Scientist: The target is a sigma factor-like helix-turn-helix DNA-binding protein from Streptomyces.

Target sequence: MCWRQATPLDAPGENPIGEEDRQLLILLVSGLKDEAIARQLGWSVRTMRRRMSRLLESLGAANRFQAGVIAARSGWL

Starting antibody Fv, numbered sequentially along each chain: VH: DVKLQESGGGLVQPGGSLKLSCAASGFTFSSYNMSWVRQTPEKRLEWVAYIGIYLNLKYYPDTVKGRFTISRDNAKNTLYLQMNSLKEDTAMYYCARGAGYSSSGSGMDVWGAGTTVTVSS VL: DIQMTQSPSSLSASLGGKVTITCKASQDIIDVLAWYQHKPGKGPRLLIHYADELAPGIPSRFSGSGSGRDYSFSISNLEPEDIATYYCLQNRNGRTFGGGTKLEIK

Computed backbone of the complex, before any changes:
């Protein structure tokens, strides 16, 4: 029901995900700890945590699990 | 120009109900997460409700959970707060725009001027 | 719940001077902290997010710093328009404001 609202990221291509955000989401859903995620992206742990926090906030997700569900439903994975 | 305007405040008896509205203009309302924040008579700011743009996600602190309901009508560019079973809820209520995916910032970056709710016998 | 302890609760300073306000979180908030300015009759104004990043359009005389549980906010070259109440907000888990700091300029 609420999915009928003009949600800009419901459909692929309306607001395409940035590649760095997509890579972060892929690593998030793989279950890696923060240090491993940061290492794979070539970032410091602080940078990864700040980018993760921004991504969660922009998606309206309270936790990483919800962000993963949003990403899966939006076809970004 | 980006604007939020709250309305619907007033005097209400304990146990009563009130519905607040927030009219948005100057931006793509449906692309932003939204919040209600209140300022108590003691001048404390308290977050009271949050609604996301995905999955119909809504969040409340324990102090209002079960009594307040946030909702939005993207076709009307309007945010709502239904407040029931009012008690220690006297405050100035603000509507605030959160981050959107295309936004470079975070936090609540646009706020209205607020609407006053007074719970008194 | 994450509690935020903001100090001082009030502050008086001279034009052109500098003030510093602090917020301490009850647990690590990994820099997910914002600073707001609030004037009577208006909604709060976002000044700083992620502890040290200026919001768009905010003058560089506003600054923030800190990490972990301990965060600071400073205003240099104080101007009359800076008379306001300032609040920190943590957004790591839920959303919790500090108690506020009322700034007066003498």
């Amino acid at each position: 029901m609420c999915w009928r609202q003009a949600t800009p990221l419901d459909a692929p291509g309306e607001n395409p995900i940035g590649e760095e955000d997509r890579q972060l989401l892929i690593l998030l859903v793989s279950g890696l700890k923060d240090e491993a995620i940061a290492r794979q992206l070539g970032w410091s742990v602080r940078t990864m945590r700040r980018r993760m926090s921004r991504l969660l906030e922009s998606l309206g997700a309270a936790n990483r699990f919800q962000a993963g569900v949003i990403a899966a439903r939006s076809g970004w994975l | 120009d980006v604007k939020l305007q709250e309305s619907g405040g007033g005097l209400v008896q304990p146990g009563g109900s009130l519905k607040l509205s927030c009219a948005a203009s100057g931006f793509t309302f449906s692309s932003y997460n939204m919040s209600w924040v209140r300022q108590t008579p003691e001048k404390r700011l308290e977050w009271v409700a949050y609604i996301g743009i995905y999955l119909n996600l809504k969040y409340y602190p324990d102090t209002v959970k079960g009594r307040f309901t946030i909702s939005r009508d993207n076709a009307k560019n309007t945010l709502y707060l239904q407040m029931n079973s009012l008690k220690e809820d006297t405050a100035m209520y603000y509507c605030a725009r959160g981050a959107g995916y295309s936004s470079s910032g975070s936090g609540m970056d646009v706020w209205g001027a607020g609407t006053t709710v007074t719970v008194s016998s | 719940d994450i509690q935020m302890t903001q100090s001082p609760s009030s502050l008086s300073a001279s034009l052109g001077g500098k003030v510093t306000i602090t917020c301490k979180a009850s647990q690590d908030i990994i820099d997910v902290l914002a600073w707001y300015q609030h004037k009577p009759g208006k909604g709060p104004r976002l000044l700083i997010h992620y502890a040290d990043e200026l919001a768009p359009g905010i003058p560089s005389r506003f600054s923030g710093s800190g990490s972990g549980r301990d965060y600071s906010f400073s205003i240099s070259n104080l101007e009359p328009e800076d008379i306001a109440t300032y609040y920190c907000l943590q957004n790591r888990n839920g959303r919790t404001f500090g108690g506020g700091t009322k700034l007066e300029i003498k």

All structures and binding changes here are a model's predictions, not measurements.

What happens with heavy-chain Ser31Ile + Tyr54Met + Leu55Trp?

Colleague: Ser31 has no lasting contact, Tyr54 rests against target Leu9, Leu59 and Ile70, and Leu55 against target Val69, Ile70 and Arg73. The mutant ranks far below the starting design. It has no reliable placement, so I can only infer that the new shapes fit this largely hydrophobic patch poorly.

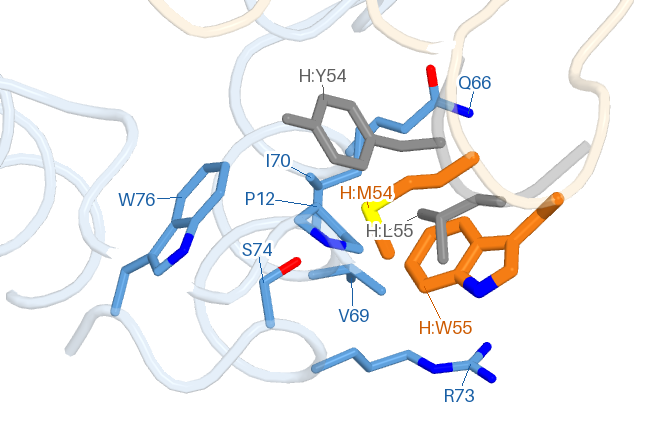
Heavy-chain Tyr54Met + Leu55Trp near target Val69, Ile70 and Arg73, with old side chains gray, new ones orange and target residues blue. Only one of the repeated predictions is pictured each time, with dashes for its possible hydrogen bonds; a bond that most other predictions lack is treated as absent in the text.

Scientist: And heavy-chain Tyr59Arg + Gly100Phe with light-chain Ile30Tyr + Glu53Asp?

Colleague: Heavy-chain Tyr59 hydrogen-bonds to target Gln66 and the backbone of Gly60 and Ala62, while Gly100 grazes target Ser58. Light-chain Ile30 touches target Arg49, and Glu53 forms salt bridges with target Arg50 and Arg54. The predicted loss is large, with no dependable pose to show which edit is responsible.

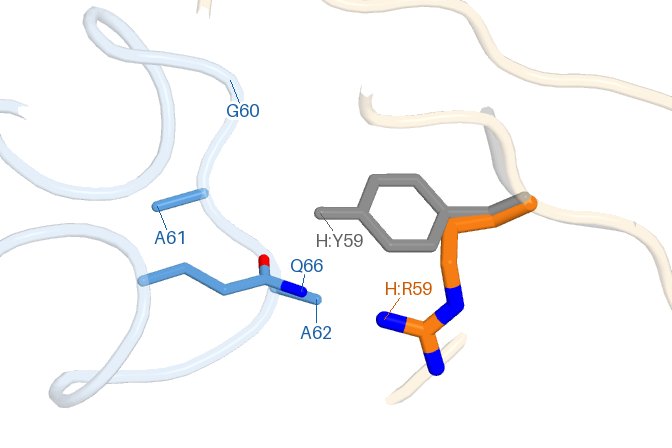
Heavy-chain Tyr59Arg, overlaid on the earlier pose beside target Gly60, Ala62 and Gln66.

Scientist: What about heavy-chain Ala99Pro + Tyr101Ile, in CDR-H3?

Colleague: Ala99 sits against target Glu57. Tyr101 touches target Ile17 and hydrogen-bonds to Asp21 and the Gly18 backbone. This mutant ranks higher and becomes the best design so far. Pro99 keeps the Glu57 contact, Ile101 moves onto target Pro16, and heavy-chain Ser106 gains a hydrogen bond to Glu57. Proline may steady the loop, though the edits aren't separated.

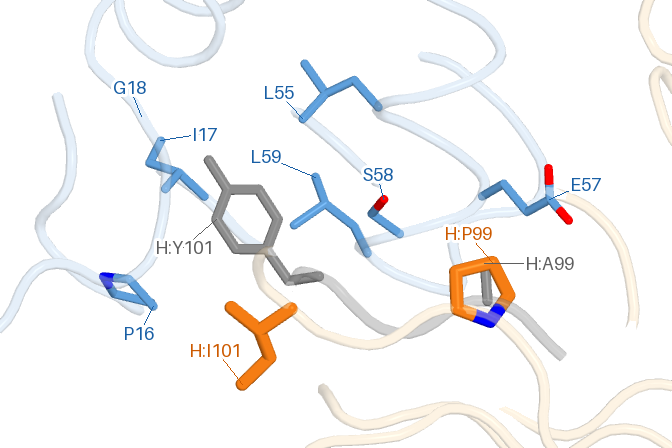
Heavy-chain Ala99Pro + Tyr101Ile with target Pro16, Ile17 and Glu57.

Scientist: Building on that, what does heavy-chain Asn33Ser + Leu55Ile + Ser106Tyr do?

Colleague: Asn33, in CDR-H1, hydrogen-bonds to the target backbone at Glu57 and Ser58. Leu55 covers the hydrophobic patch, and Ser106 has its new bond. The mutant is predicted to bind far worse. Its placement is uncertain, but serine may be too short to replace asparagine.

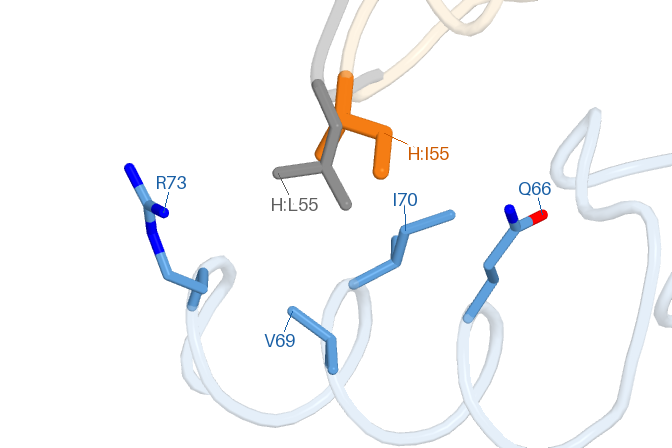
Heavy-chain Leu55Ile, superimposed on the earlier pose near target Val69, Ile70 and Arg73.

Scientist: How about heavy-chain Leu55Val + Pro99Val + Gly107Ala?

Colleague: Leu55 lies on that same patch, Pro99 meets target Glu57, and the Gly107 backbone hydrogen-bonds to that glutamate. This scores far below the best design so far, without a trustworthy pose. Valine has less reach than leucine, and replacing proline and glycine could reshape the loop.

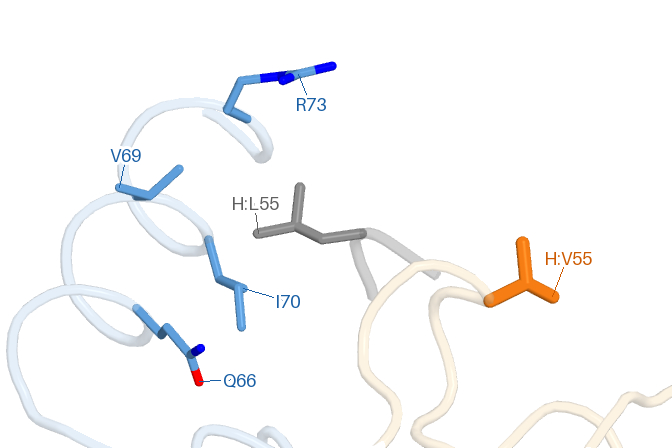
Heavy-chain Leu55Val, placed on the earlier pose by target Val69, Ile70 and Arg73.

Scientist: And heavy-chain Asn33Ser + Leu55Phe?

Colleague: Asn33 holds the target backbone, and Leu55 nestles against target Val69, Ile70 and Arg73. The pair ranks much worse. No clear pose emerges, and either the shortened polar group or the bulky ring could be responsible.

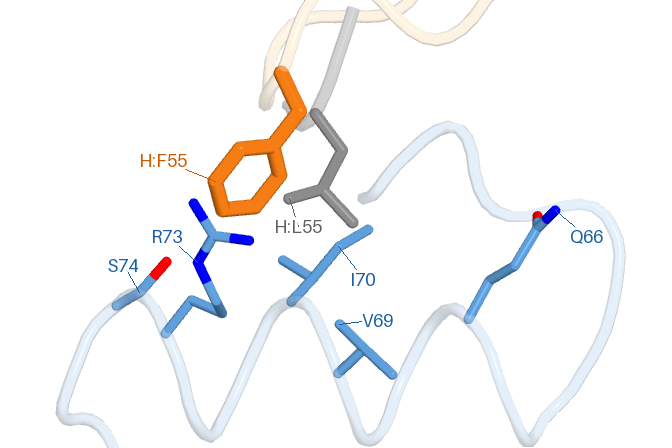
Heavy-chain Leu55Phe, overlaid on the earlier pose near target Ile70, Arg73 and Ser74.

Scientist: What comes of heavy-chain Tyr50Thr + Ile101Gln + Ser102Thr + Ser106Lys?

Colleague: Tyr50 leans on target Gly60 and Ile101 on target Pro16. Ser102 hydrogen-bonds to that proline's backbone, and Ser106 to target Glu57. The result is a predicted loss. Thr50 has no steady contact, the other new residues only skim the target, and heavy-chain Gly107 loses its bond to Glu57. The looser fit probably explains the drop.

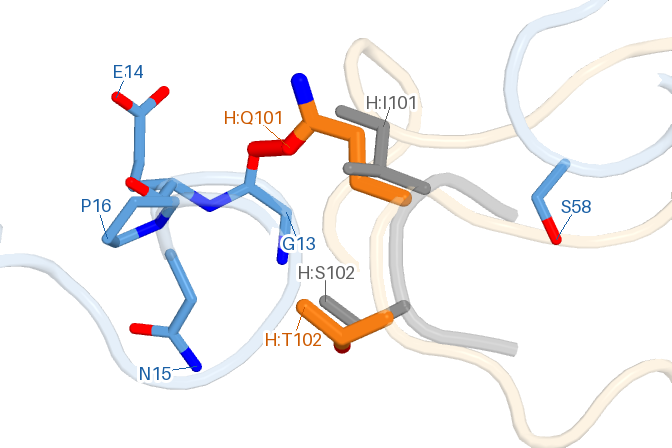
Heavy-chain Ile101Gln + Ser102Thr with target Glu14, Asn15, Pro16 and Ser58.

Scientist: What about heavy-chain Ser106Asn with light-chain Ile30Gln + Arg92Ser?

Colleague: Ser106 bonds to target Glu57, Ile30 lies along target Arg49, and Arg92 has no regular partner. The mutant ranks far lower. It cannot be placed reliably, so contacts don't explain why.

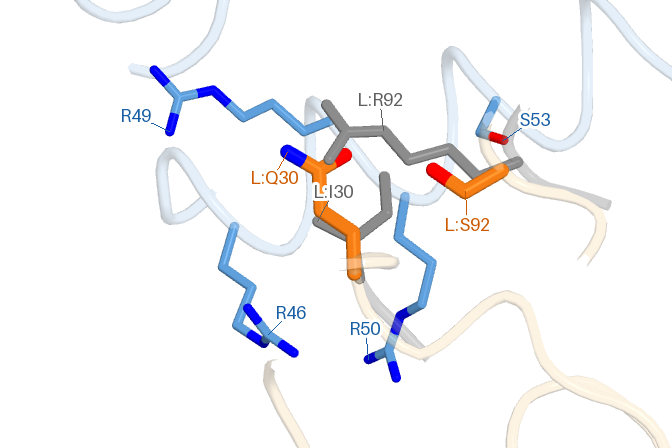
Light-chain Ile30Gln + Arg92Ser, superimposed on the earlier pose near target Arg49, Arg50 and Ser53.

Scientist: And heavy-chain Pro99Leu + Ile101Ala + Ser102Arg with light-chain Arg92Pro?

Colleague: Pro99 touches target Glu57, Ile101 and Ser102 engage target Pro16, and Arg92 has no steady contact. Predicted binding is much worse. Leu99 meets target Glu57 and Ser58, and heavy-chain Tyr59 adds packing against target Gln66, but the other new residues make only glancing contact. Losing the hold on Pro16 may outweigh those additions.

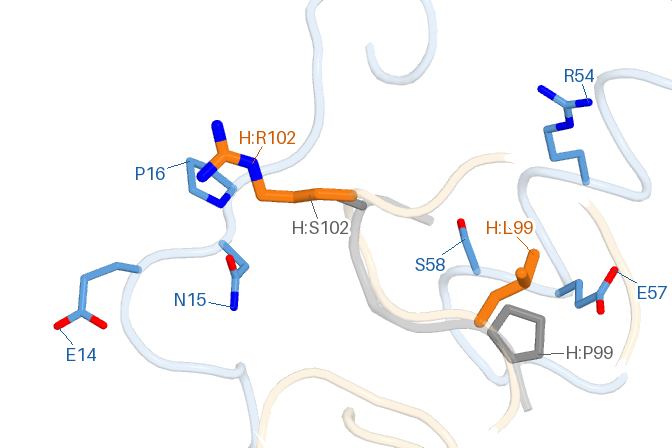
Heavy-chain Pro99Leu + Ser102Arg with target Glu14, Pro16, Glu57 and Ser58.

Scientist: How does heavy-chain Gly52Ala + Ser104Asp + Ser106Gly with light-chain Asn91His fare?

Colleague: Gly52 has no stable contact, Ser104 brushes target Arg54, and Ser106 and Asn91 both hydrogen-bond to target Glu57. It's a predicted gain, and all these edits carry forward. Ala52 settles against target Gly60, while Asp104 still only brushes Arg54. Gly106 gives up its bond, but His91 both bonds to and presses against Glu57, and light-chain Arg95 gains a salt bridge there. Snugger packing is a plausible reason.

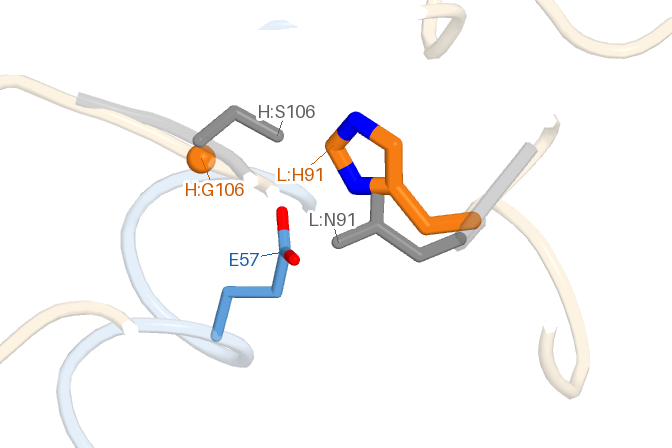
Light-chain Asn91His and heavy-chain Ser106Gly around target Glu57.

Scientist: What of heavy-chain Leu55Ile + Gly106Ser with light-chain Asn93Gly?

Colleague: Leu55 occupies its usual patch, Gly106 grazes target Glu57, and Asn93 has no consistent partner. This scores far below the best design so far. Ile55 keeps target Ile70 and Arg73 but misses Val69. Neither Ser106 nor Gly93 holds a contact, and heavy-chain Gly107 loses its bond to Glu57. Branching nearer the backbone may suit position 55 poorly, though CDR-H3 could also contribute.

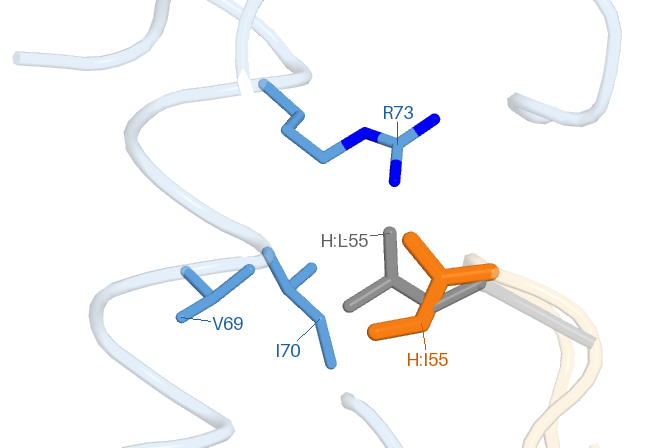
Heavy-chain Leu55Ile by target Val69, Ile70 and Arg73, with the old binder overlaid on the new pose.

Scientist: And heavy-chain Tyr59Phe with light-chain Glu53Arg?

Colleague: Tyr59 bonds to target Gly60, Ala62 and Gln66, and Glu53 pairs with target Arg50 and Arg54. The mutant ranks lower. Phe59 still rests on Ala62 but lacks the hydroxyl for hydrogen bonding. Arg53 loses the salt bridges, as expected for a positive charge facing arginines. Either loss could matter.

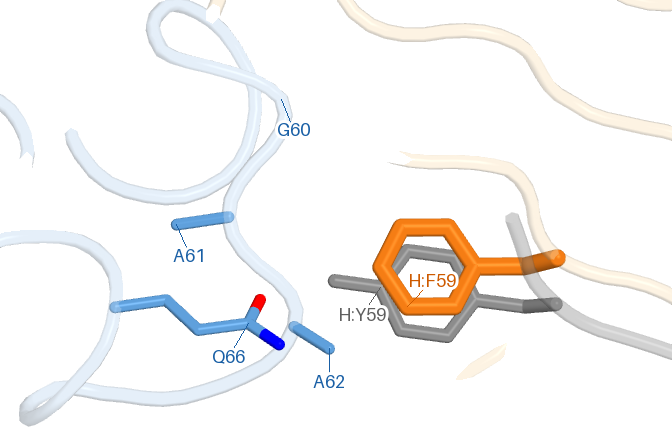
Heavy-chain Tyr59Phe with target Gly60, Ala62 and Gln66.

Scientist: What about heavy-chain Asn33Ser + Leu55Tyr + Gly100Asn with light-chain Tyr50Thr?

Colleague: Asn33 bonds to the target backbone, Leu55 covers the hydrophobic patch, and Gly100 skims target Ser58. Light-chain Tyr50 lies against target Arg54, bonds to Glu57 and makes a backbone hydrogen bond to Arg50. A large predicted loss follows. The pose is unresolved, perhaps because several anchors change together.

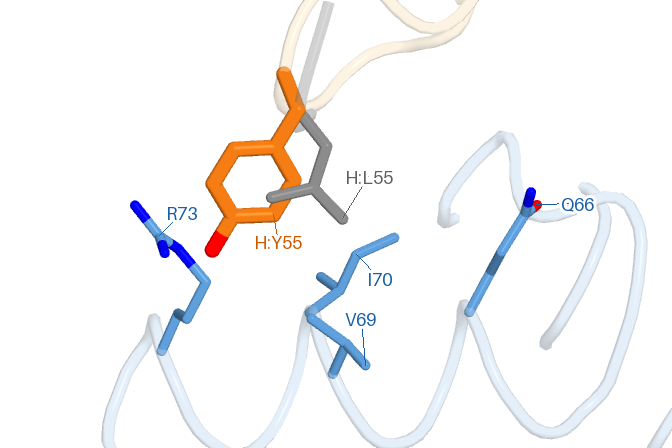
Heavy-chain Leu55Tyr, placed on the earlier pose near target Val69, Ile70 and Arg73.

Scientist: And heavy-chain Gly100Thr with light-chain Tyr50Phe + Glu53Ala?

Colleague: Gly100 just reaches target Ser58, while Tyr50 and Glu53, in CDR-L2, together engage target Arg50, Arg54 and Glu57. This is predicted to bind worse. Thr100 adds little, Phe50 keeps only the packing against Arg54, and Ala53 loses contact. The missing polar interactions are the likely cost.

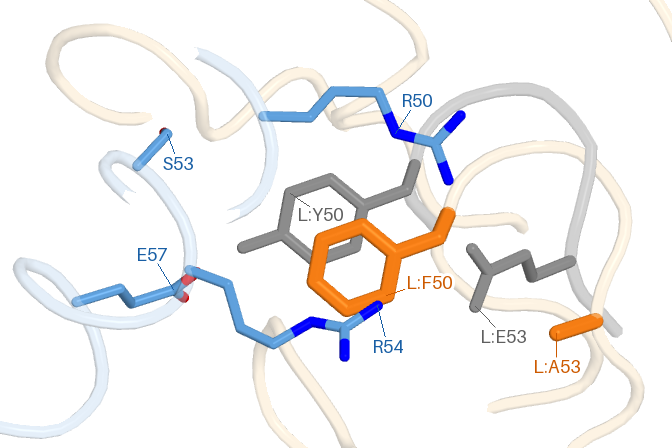
Light-chain Tyr50Phe + Glu53Ala with target Arg50, Arg54 and Glu57.

Scientist: What does heavy-chain Tyr59Ile + Gly100Ser do?

Colleague: Tyr59 has its hydrogen bonds around target Ala62, and Gly100 its light touch on target Ser58. The mutant ranks far worse. Ser100 gains a backbone hydrogen bond to Ser58, but Ile59 scarcely reaches Ala62, suggesting that the tyrosine's ring and hydroxyl are worth more than the new bond.

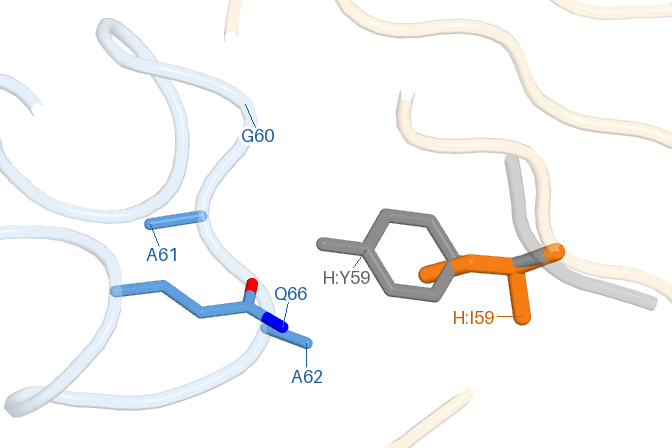
Heavy-chain Tyr59Ile with target Gly60, Ala62 and Gln66.

Scientist: How about heavy-chain Ser102Arg with light-chain Val32Ala + Arg95Tyr?

Colleague: Ser102 has no steady contact in the best design so far, Val32 grazes target Ser53, and Arg95 forms a salt bridge with target Glu57. The mutant scores above that design and is kept. Arg102 lies against target Glu14, Ala32 loses contact, and Tyr95 only brushes Glu57. Heavy-chain Asp104 gains a backbone hydrogen bond to target Arg54. A better-seated CDR-H3 may offset the lost bridge, but Ser102Arg also appears in a much lower-ranked mutant, so it can't take sole credit.

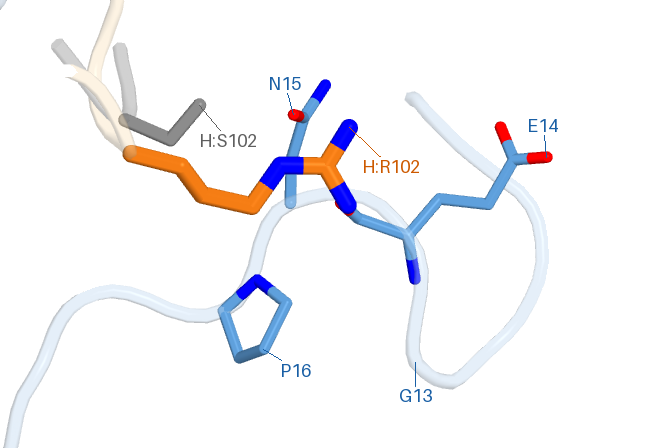
Heavy-chain Ser102Arg with target Glu14, Asn15 and Pro16.

Scientist: Which design is best overall?

Colleague: That last mutant, which ranks far above the start, with moderate confidence in its predicted interface. It carries heavy-chain Gly52Ala + Ala99Pro + Tyr101Ile + Ser102Arg + Ser104Asp + Ser106Gly and light-chain Val32Ala + Asn91His + Arg95Tyr.

Its sequence is: VH: DVKLQESGGGLVQPGGSLKLSCAASGFTFSSYNMSWVRQTPEKRLEWVAYIAIYLNLKYYPDTVKGRFTISRDNAKNTLYLQMNSLKEDTAMYYCARGPGIRSDGGGMDVWGAGTTVTVSS VL: DIQMTQSPSSLSASLGGKVTITCKASQDIIDALAWYQHKPGKGPRLLIHYADELAPGIPSRFSGSGSGRDYSFSISNLEPEDIATYYCLQHRNGYTFGGGTKLEIK

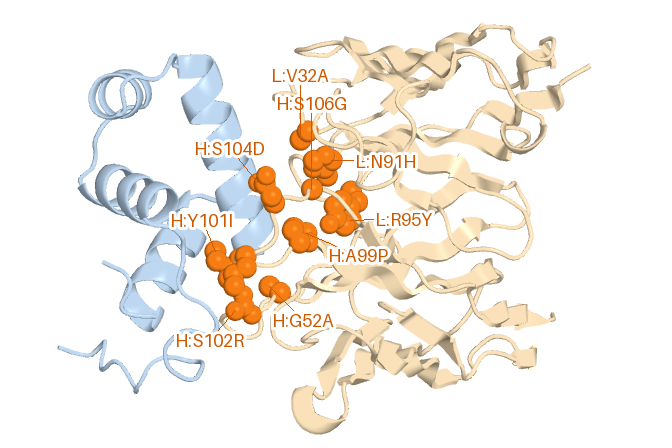
The final complex, with the target pale blue, the binder pale orange and side chains that differ from the start as orange spheres.

Scientist: So what does this target want from a binder?

Colleague: The predictions favor heavy-chain Tyr54 and Leu55 on the hydrophobic patch around target Ile70, and heavy-chain Tyr59 and Asn33 hydrogen-bonding to exposed target backbone. Target Glu57 suits hydrogen-bond donors, supplied by light-chain Tyr50 and His91 and the heavy-chain Gly107 backbone. Target Arg46, Arg50 and Arg54 suit acidic partners, here light-chain Asp31 and Glu53 and heavy-chain Asp104. Heavy-chain Ala52, Pro99 and Ile101 add nonpolar packing, the last ending up against target Ile17 and Leu59.

The predictions disfavor swapping heavy-chain Leu55 for aromatic or beta-branched residues, shortening heavy-chain Asn33, stripping the bonding tyrosines of their hydroxyls, or replacing light-chain Glu53. Every mutant combines edits, so each single-position preference remains an inference.